# Point mutations in a minibinder against a MarR family regulator

Target, a DNA-binding MarR family transcriptional regulator from Streptosporangiales: MDDHASWATGRLLLVAARLVEREWNAVLAERGLTHAGFLALHVLQDGPRTQRELAARTYVEEQTIRPVLDRLERDGHIARERDTADRRRVMVTRTDLGKRTYAEIMEGDPAERIIADRVEDPEALRAELIRLITGIRDR

Starting design, a helical minibinder of 85 residues: SEAERDKRALLAAFDAILQEAIEIFVGDGPDADERLEALQKEINALFDEWVDKHPDADSEEASDEAFKLLVFIQGLRDEYRRQNS

In silico complex, binder last:
Amino acid sequence: MDDHASWATGRLLLVAARLVEREWNAVLAERGLTHAGFLALHVLQDGPRTQRELAARTYVEEQTIRPVLDRLERDGHIARERDTADRRRVMVTRTDLGKRTYAEIMEGDPAERIIADRVEDPEALRAELIRLITGIRDR
Amino acid sequence: SEAERDKRALLAAFDAILQEAIEIFVGDGPDADERLEALQKEINALFDEWVDKHPDADSEEASDEAFKLLVFIQGLRDEYRRQNS
């Protein structure tokens, strides 16, 4: 029997953050996405990008993003095509499935609802979190 | 396996880098942006080293964790730049 009321506030914050992350990953996993896969689809929402551009815009190197793209392609969310004029360029585009999957995840602001549906006053919680973060950074 | 043991060590190193990134960001020193960039380079180098050593291992988990950490650190850099521009 867990008695969370006896925990220090800092411990509560750490556990809550882990639980929220786990819930978000579960929402993504229901549609076959990792967190990194979702972020790649998010960057692609503005249109096709080369693999190099996608890596740069997600702040990773191409070797780091390659497994993410391999999975997305294997699962049918993206397509990759080498440029016939420059074989070093790999264009990445979302498929119809990738576009639909992303849109379904974004509908209804699901990341925020993980928290908002489970607290009595989500705006007050948000305000206190901002105050805490700001206060620690200011000293 | 060796690949799995090395992956656990890699993920532990990522956790340590996360803590260091937070400390650098909170410290708000004049070189914070450069130090955070160095951590991003370290994450990529550590991941590349593991993949080069274990080219047949399943790298999806390690890639996902590196990706999340790199994006998190970029968020810290963007905020630092906004506050100090």

The site comprised several target helices and a loop containing Y59, V60 and E61. Helix 3 of the binder lay across it, placing F67 against target A36, L39, T58, V60 and I65 and reaching target P67, R71 and R74 near its own beginning. Binder helix 2 met target E61, Q63 and T64, while helix 1 touched target R137.

All structures and effects on binding were computed rather than measured, each outcome reflecting how a predicted interface was rated. Every candidate carried one mutation and was compared with the reference, the best design up to that point, which at first was the starting design. Mutated positions always refer to the binder.

## 1. V to H at position 51

Changing V to H at position 51 left predicted binding about the same. The valine, on helix 2, had only grazed target Q63, and the histidine made no persistent contact with the target. This peripheral position appeared to contribute little with either side chain, and the valine was retained.

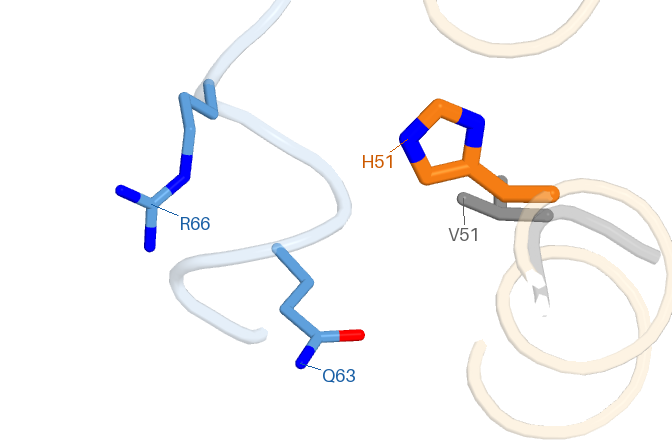
V to H at position 51 near target Q63 and R66, with the old side chain in gray, the new one in orange and target residues in blue. Here and below, any dashes link polar atoms that lie close in one sampled model; the description keeps to bonds found in a majority of the models.

## 2. L to F at position 70

The candidate with L to F at position 70 was a much poorer predicted binder. In the reference, this helix 3 leucine rested against V60 in the target loop. With phenylalanine, the binder could not be placed reliably on the target, so there were no new contacts to examine. The larger, rigid ring may have been too bulky for the space beside the loop.

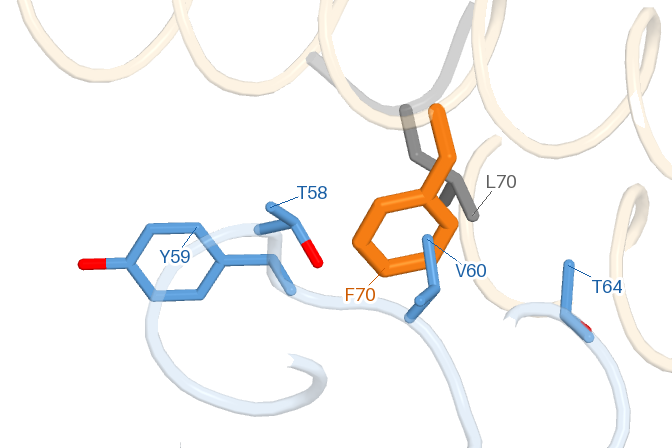
L to F at position 70, shown with target T58, Y59, V60 and T64.

## 3. N to K at position 44

Mutating N to K at position 44 gave a far poorer predicted binder. From helix 2, the asparagine had lain against target E61 and formed hydrogen bonds with the E61 backbone and with T64. The lysine variant yielded no dependable model of the complex. A short amide can both donate and accept hydrogen bonds, whereas lysine only donates, from the end of a long chain, and probably could not reproduce that arrangement.

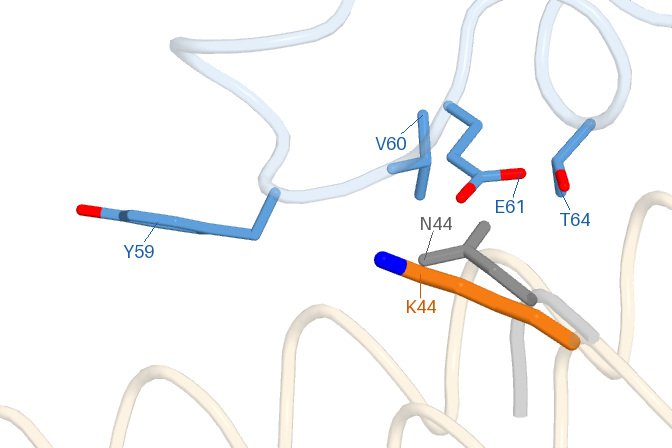
N to K at position 44, shown with target Y59, V60, E61 and T64.

## 4. S to K at position 63

With S to K at position 63, the design became a much poorer predicted binder. The serine, on helix 3, had hydrogen-bonded to the backbone of target T64 and sat against P67. After the mutation, the position of the binder was uncertain. A serine that reaches the target backbone implies a close approach, which probably left little room for lysine.

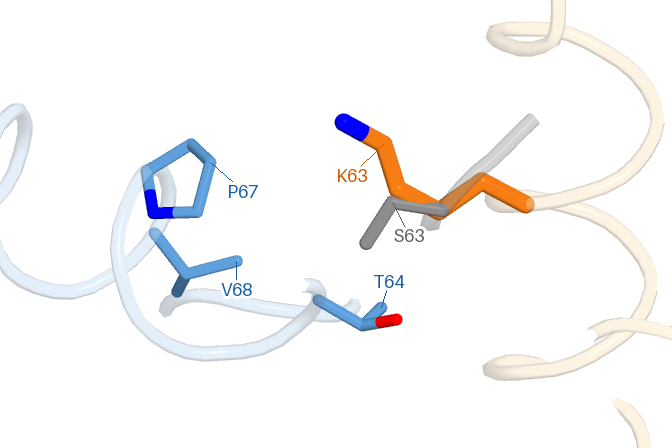
S to K at position 63, beside target T64, P67 and V68.

## 5. F to L at position 47

A poorer predicted binder resulted from F to L at position 47. The phenylalanine on helix 2 had covered target Q63 and T64, and no trustworthy binding arrangement emerged with leucine. Both side chains are hydrophobic, which suggested that the reach or flat face of the ring mattered, even against polar residues.

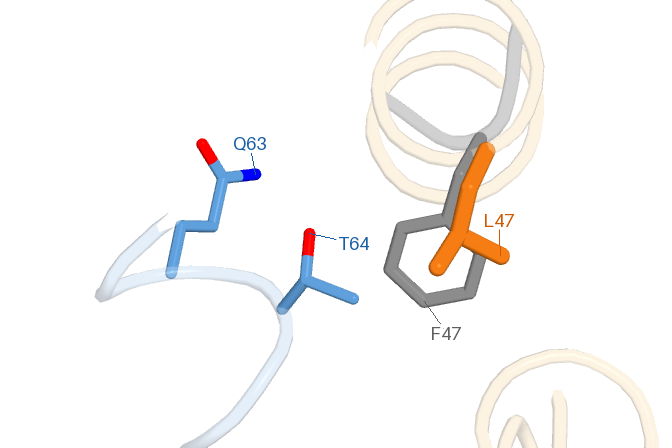
F to L at position 47, beside target Q63 and T64.

## 6. S to H at position 63

The mutation of S to H at position 63 made the design a poorer predicted binder. It removed the hydroxyl that had bonded to the backbone of target T64, and the resulting complex was too uncertain for contacts to be assigned. Histidine can form hydrogen bonds, but like lysine it is much larger than serine. Together, the two substitutions pointed to a preference for a small polar residue here.

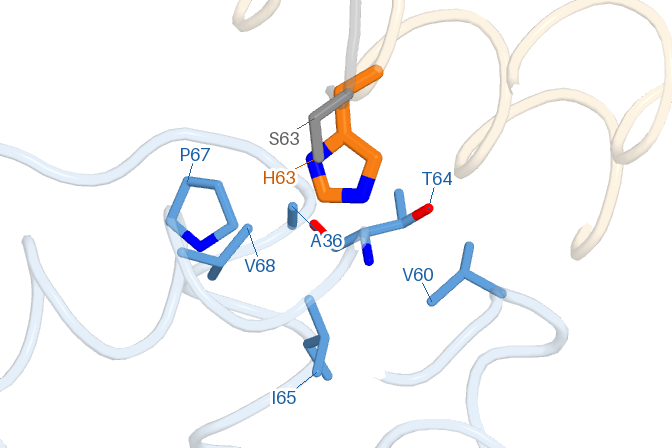
S to H at position 63, among target A36, V60, T64, I65, P67 and V68.

## 7. A to G at position 38

The candidate carrying A to G at position 38 was a comparable predicted binder to the reference. Neither residue at this helix 2 position maintained contact with the target. Glycine tends to destabilize helices, but no such cost was evident in the outcome. The starting design remained the reference.

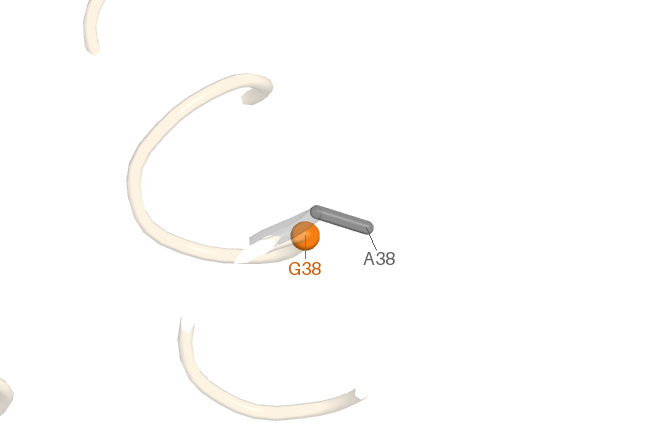
A to G at position 38, with no target residue near enough to be drawn.

## 8. D to R at position 48

Changing D to R at position 48 produced a better predicted binder. The aspartate on helix 2 had held a negative charge close to target E61, which is also negative. Arginine formed a salt bridge with E61 and leaned against Q63, and elsewhere binder K68 gained contact with target A36. Turning a repulsion into an attraction was the likeliest source of the gain. This candidate became the reference.

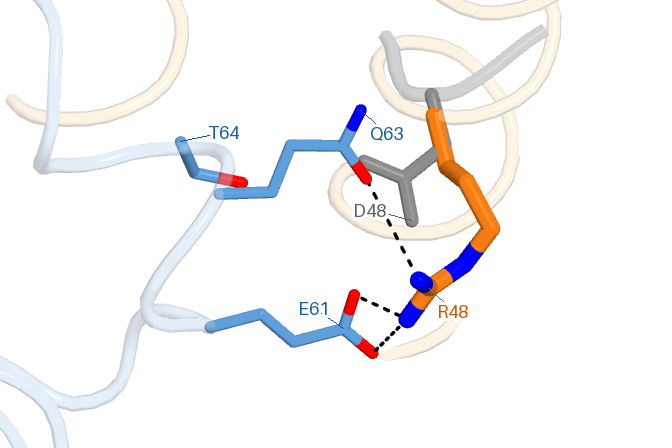
D to R at position 48, shown with target E61, Q63 and T64.

## 9. L to A at position 70

With L to A at position 70, the design was a much better predicted binder. Where leucine had pressed against target V60, alanine only brushed T58, Y59 and V60. Binder N44 gained contact with target V60, while binder E60 lost its salt bridge to target R71.

The light contacts of alanine did not by themselves explain so large a gain. However, alanine ranked above leucine, and leucine above phenylalanine, suggesting that less bulk here let the surrounding interface settle against the target loop. The mutation was carried forward together with R48.

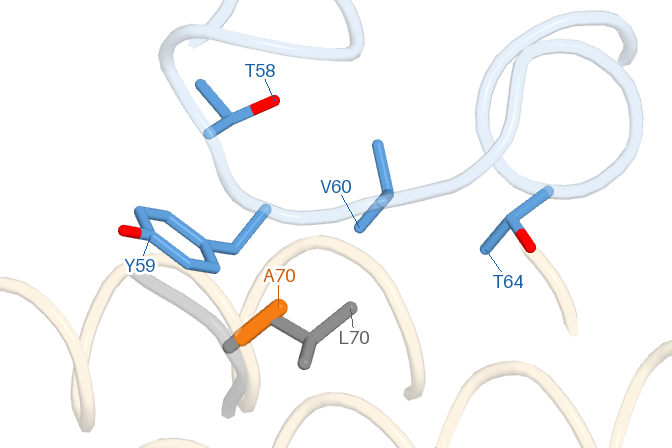
L to A at position 70, shown with target T58, Y59, V60 and T64.

## 10. F to L at position 47

Repeated in the reference containing R48 and A70, F to L at position 47 gave a far poorer predicted binder. This time the contacts could be compared. Leucine still touched target T64 but no longer reached Q63, and binder S63 lost its hydrogen bond to the T64 backbone. The ring may therefore have helped to seat helix 3 as well as providing contacts of its own. F47 was kept.

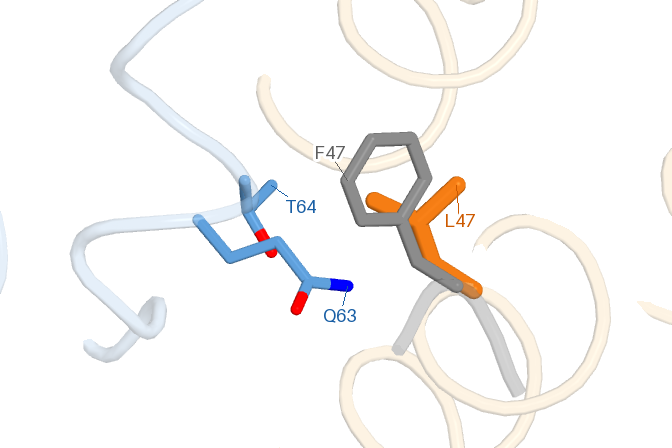
F to L at position 47, facing target Q63 and T64.

## 11. R to W at position 77

Predicted binding was essentially unchanged by R to W at position 77. In the reference, this helix 3 arginine lay against target Y59, and tryptophan did the same. Either a guanidinium group or an indole ring can rest on a tyrosine, which may explain why such different residues performed alike. The mutation was not adopted.

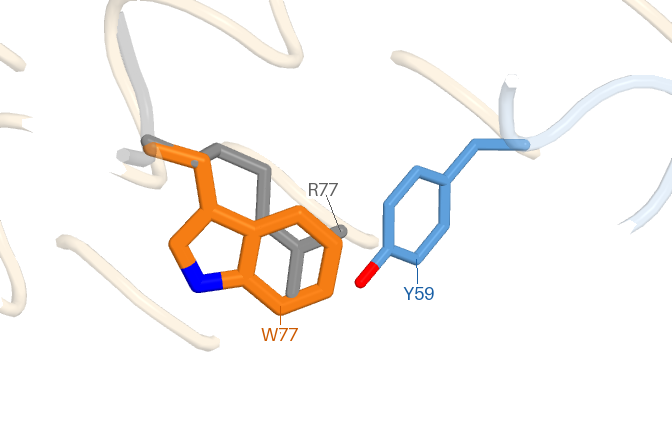
R to W at position 77, next to target Y59.

## 12. V to Y at position 26

The candidate with V to Y at position 26 was a poorer predicted binder. The valine on helix 1 had made only glancing contact with target I136 and R137. Tyrosine lay more fully against R137, and the salt bridge between binder E60 and target R71 returned. These apparent gains did not account for the decline, and the valine stayed.

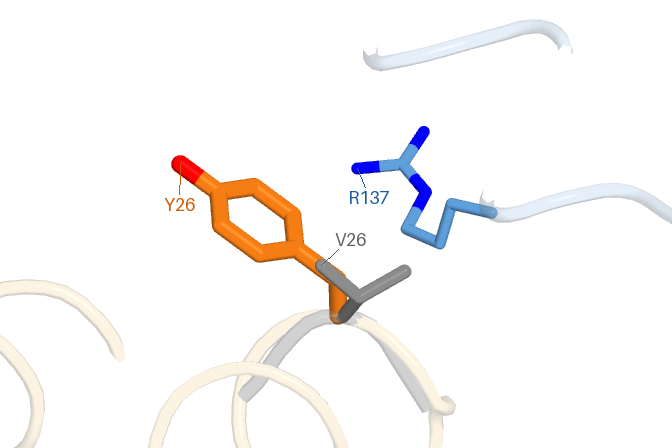
V to Y at position 26 near target R137, with the previous binder superimposed on the new pose.

## 13. F to M at position 47

Mutating F to M at position 47 yielded a poorer predicted binder. Like leucine, methionine retained contact with target T64 but not with Q63. In addition, binder N44 lost its hydrogen bond to target T64, and binder F67 lost contact with target V68. Both aliphatic replacements thus disturbed interactions beyond their own position, consistent with the aromatic ring steadying the wider interface.

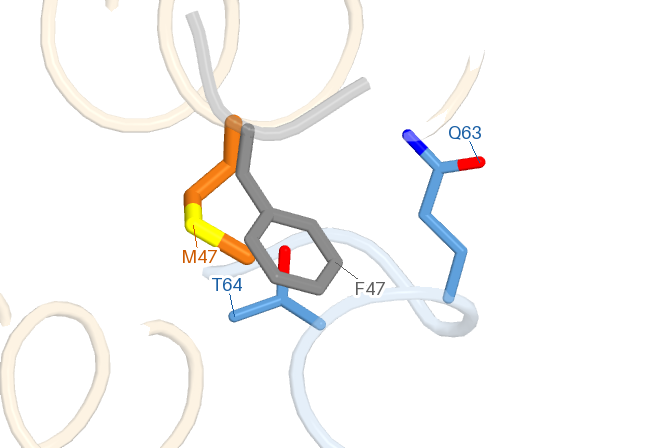
F to M at position 47, facing target Q63 and T64.

## 14. E to Q at position 60

A better predicted binder came from E to Q at position 60. In the reference, this glutamate near the start of helix 3 formed a salt bridge with target R74. Glutamine gave that up, but it hydrogen-bonded to the backbone of target P67 and rested against P67 and R71. Binder K68 also gained contact with target L39.

Glutamine is similar in size to glutamate, yet its amide can donate a hydrogen bond to a backbone carbonyl, which a charged carboxylate cannot. That bond and the closer fit seemed to outweigh the lost charge pair. The candidate became the reference, now carrying R48, Q60 and A70.

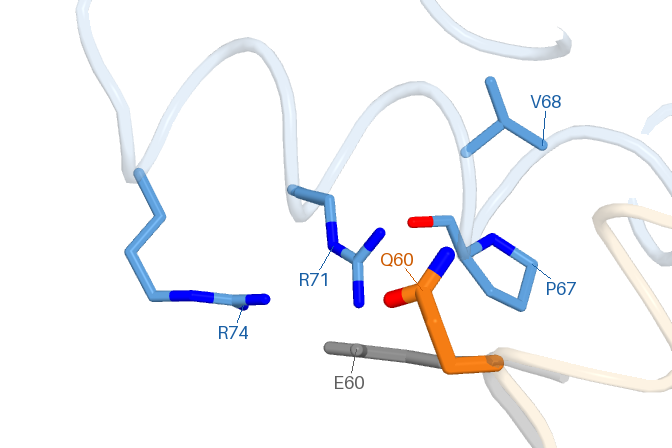
E to Q at position 60, shown with target P67, V68, R71 and R74.

## 15. N to L at position 44

The mutation of N to L at position 44 resulted in a much poorer predicted binder. In this reference, the asparagine hydrogen-bonded to the backbone of target Y59 and E61 and to T64, while lying against V60 and E61. Leucine touched V60, E61 and T64 but could form none of those bonds. Because the two side chains are similar in size, the loss of polarity was the probable cause. A salt bridge gained between binder K68 and target E21 did not compensate.

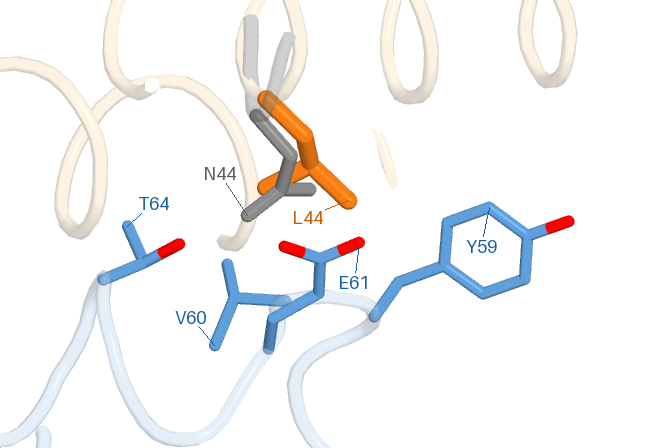
N to L at position 44, beside target Y59, V60, E61 and T64.

## 16. N to R at position 44

Carrying N to R at position 44, the candidate was a far poorer predicted binder. Arginine remained against target V60 and E61, but the hydrogen bonds to the loop backbone and T64 disappeared, and no salt bridge with E61 replaced them. A positive charge near E61 had helped at position 48, whereas position 44 appeared to depend on the geometry of a short amide. The reference was unchanged.

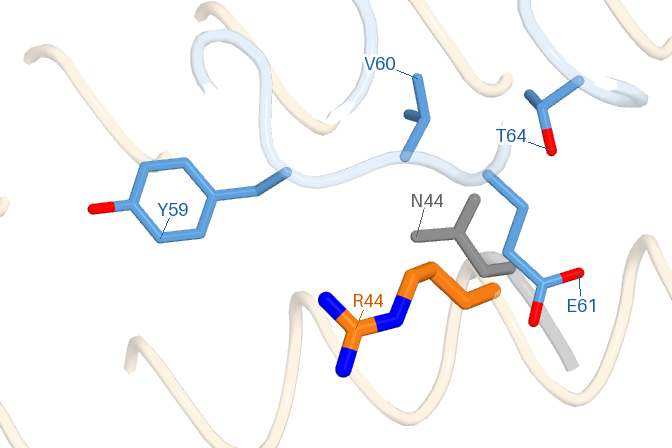
N to R at position 44, beside target Y59, V60, E61 and T64.

## Final design and target preferences

The best design overall was candidate 14: SEAERDKRALLAAFDAILQEAIEIFVGDGPDADERLEALQKEINALFREWVDKHPDADSQEASDEAFKLAVFIQGLRDEYRRQNS

It combined D to R at position 48, E to Q at position 60 and L to A at position 70. It was a far better predicted binder than the starting design, and its interface was modelled with confidence.

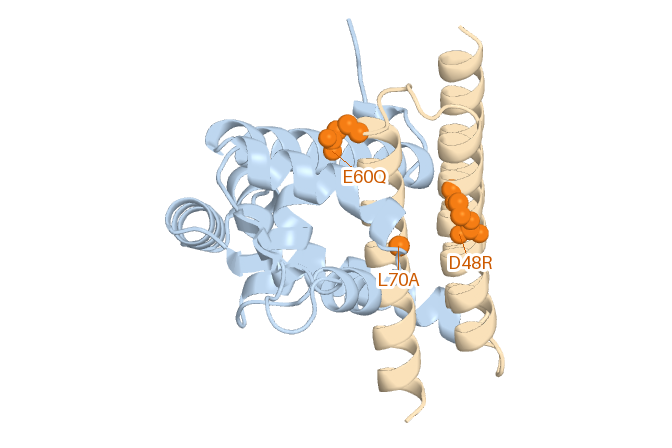
The final complex, with the target in pale blue, the binder in pale orange and the side chains that differ from the starting design as orange spheres.

On binder helix 2, the predictions favored asparagine at position 44 to hydrogen-bond with the target loop and T64, phenylalanine at 47 to span target Q63 and T64, and arginine at 48 to pair with target E61. On helix 3, they favored a neutral amide at 60 and a small hydroxyl side chain at 63, both bonding to the target backbone, along with a residue as small as alanine at 70.

Binder F67 occupied a largely hydrophobic patch formed by target A36, L39, A40, T58, V60, I65 and V68, with binder D64, K68 and V71 alongside. Toward the edges, binder Q40 and Q74 met target Y59, and binder F25, D28 and Q83 engaged target R137. None of these positions was mutated, so their roles were inferred from the modelled contacts alone.

The substitutions tried at positions 38, 51 and 77 made little difference. The predictions disfavored bulky residues at 63 and 70, leucine or methionine at 47, aspartate at 48, tyrosine at 26 and every replacement tried for N44. Overall, they favored a binder that fitted closely around the target loop and the helix after it, with compact polar side chains directed at the target backbone.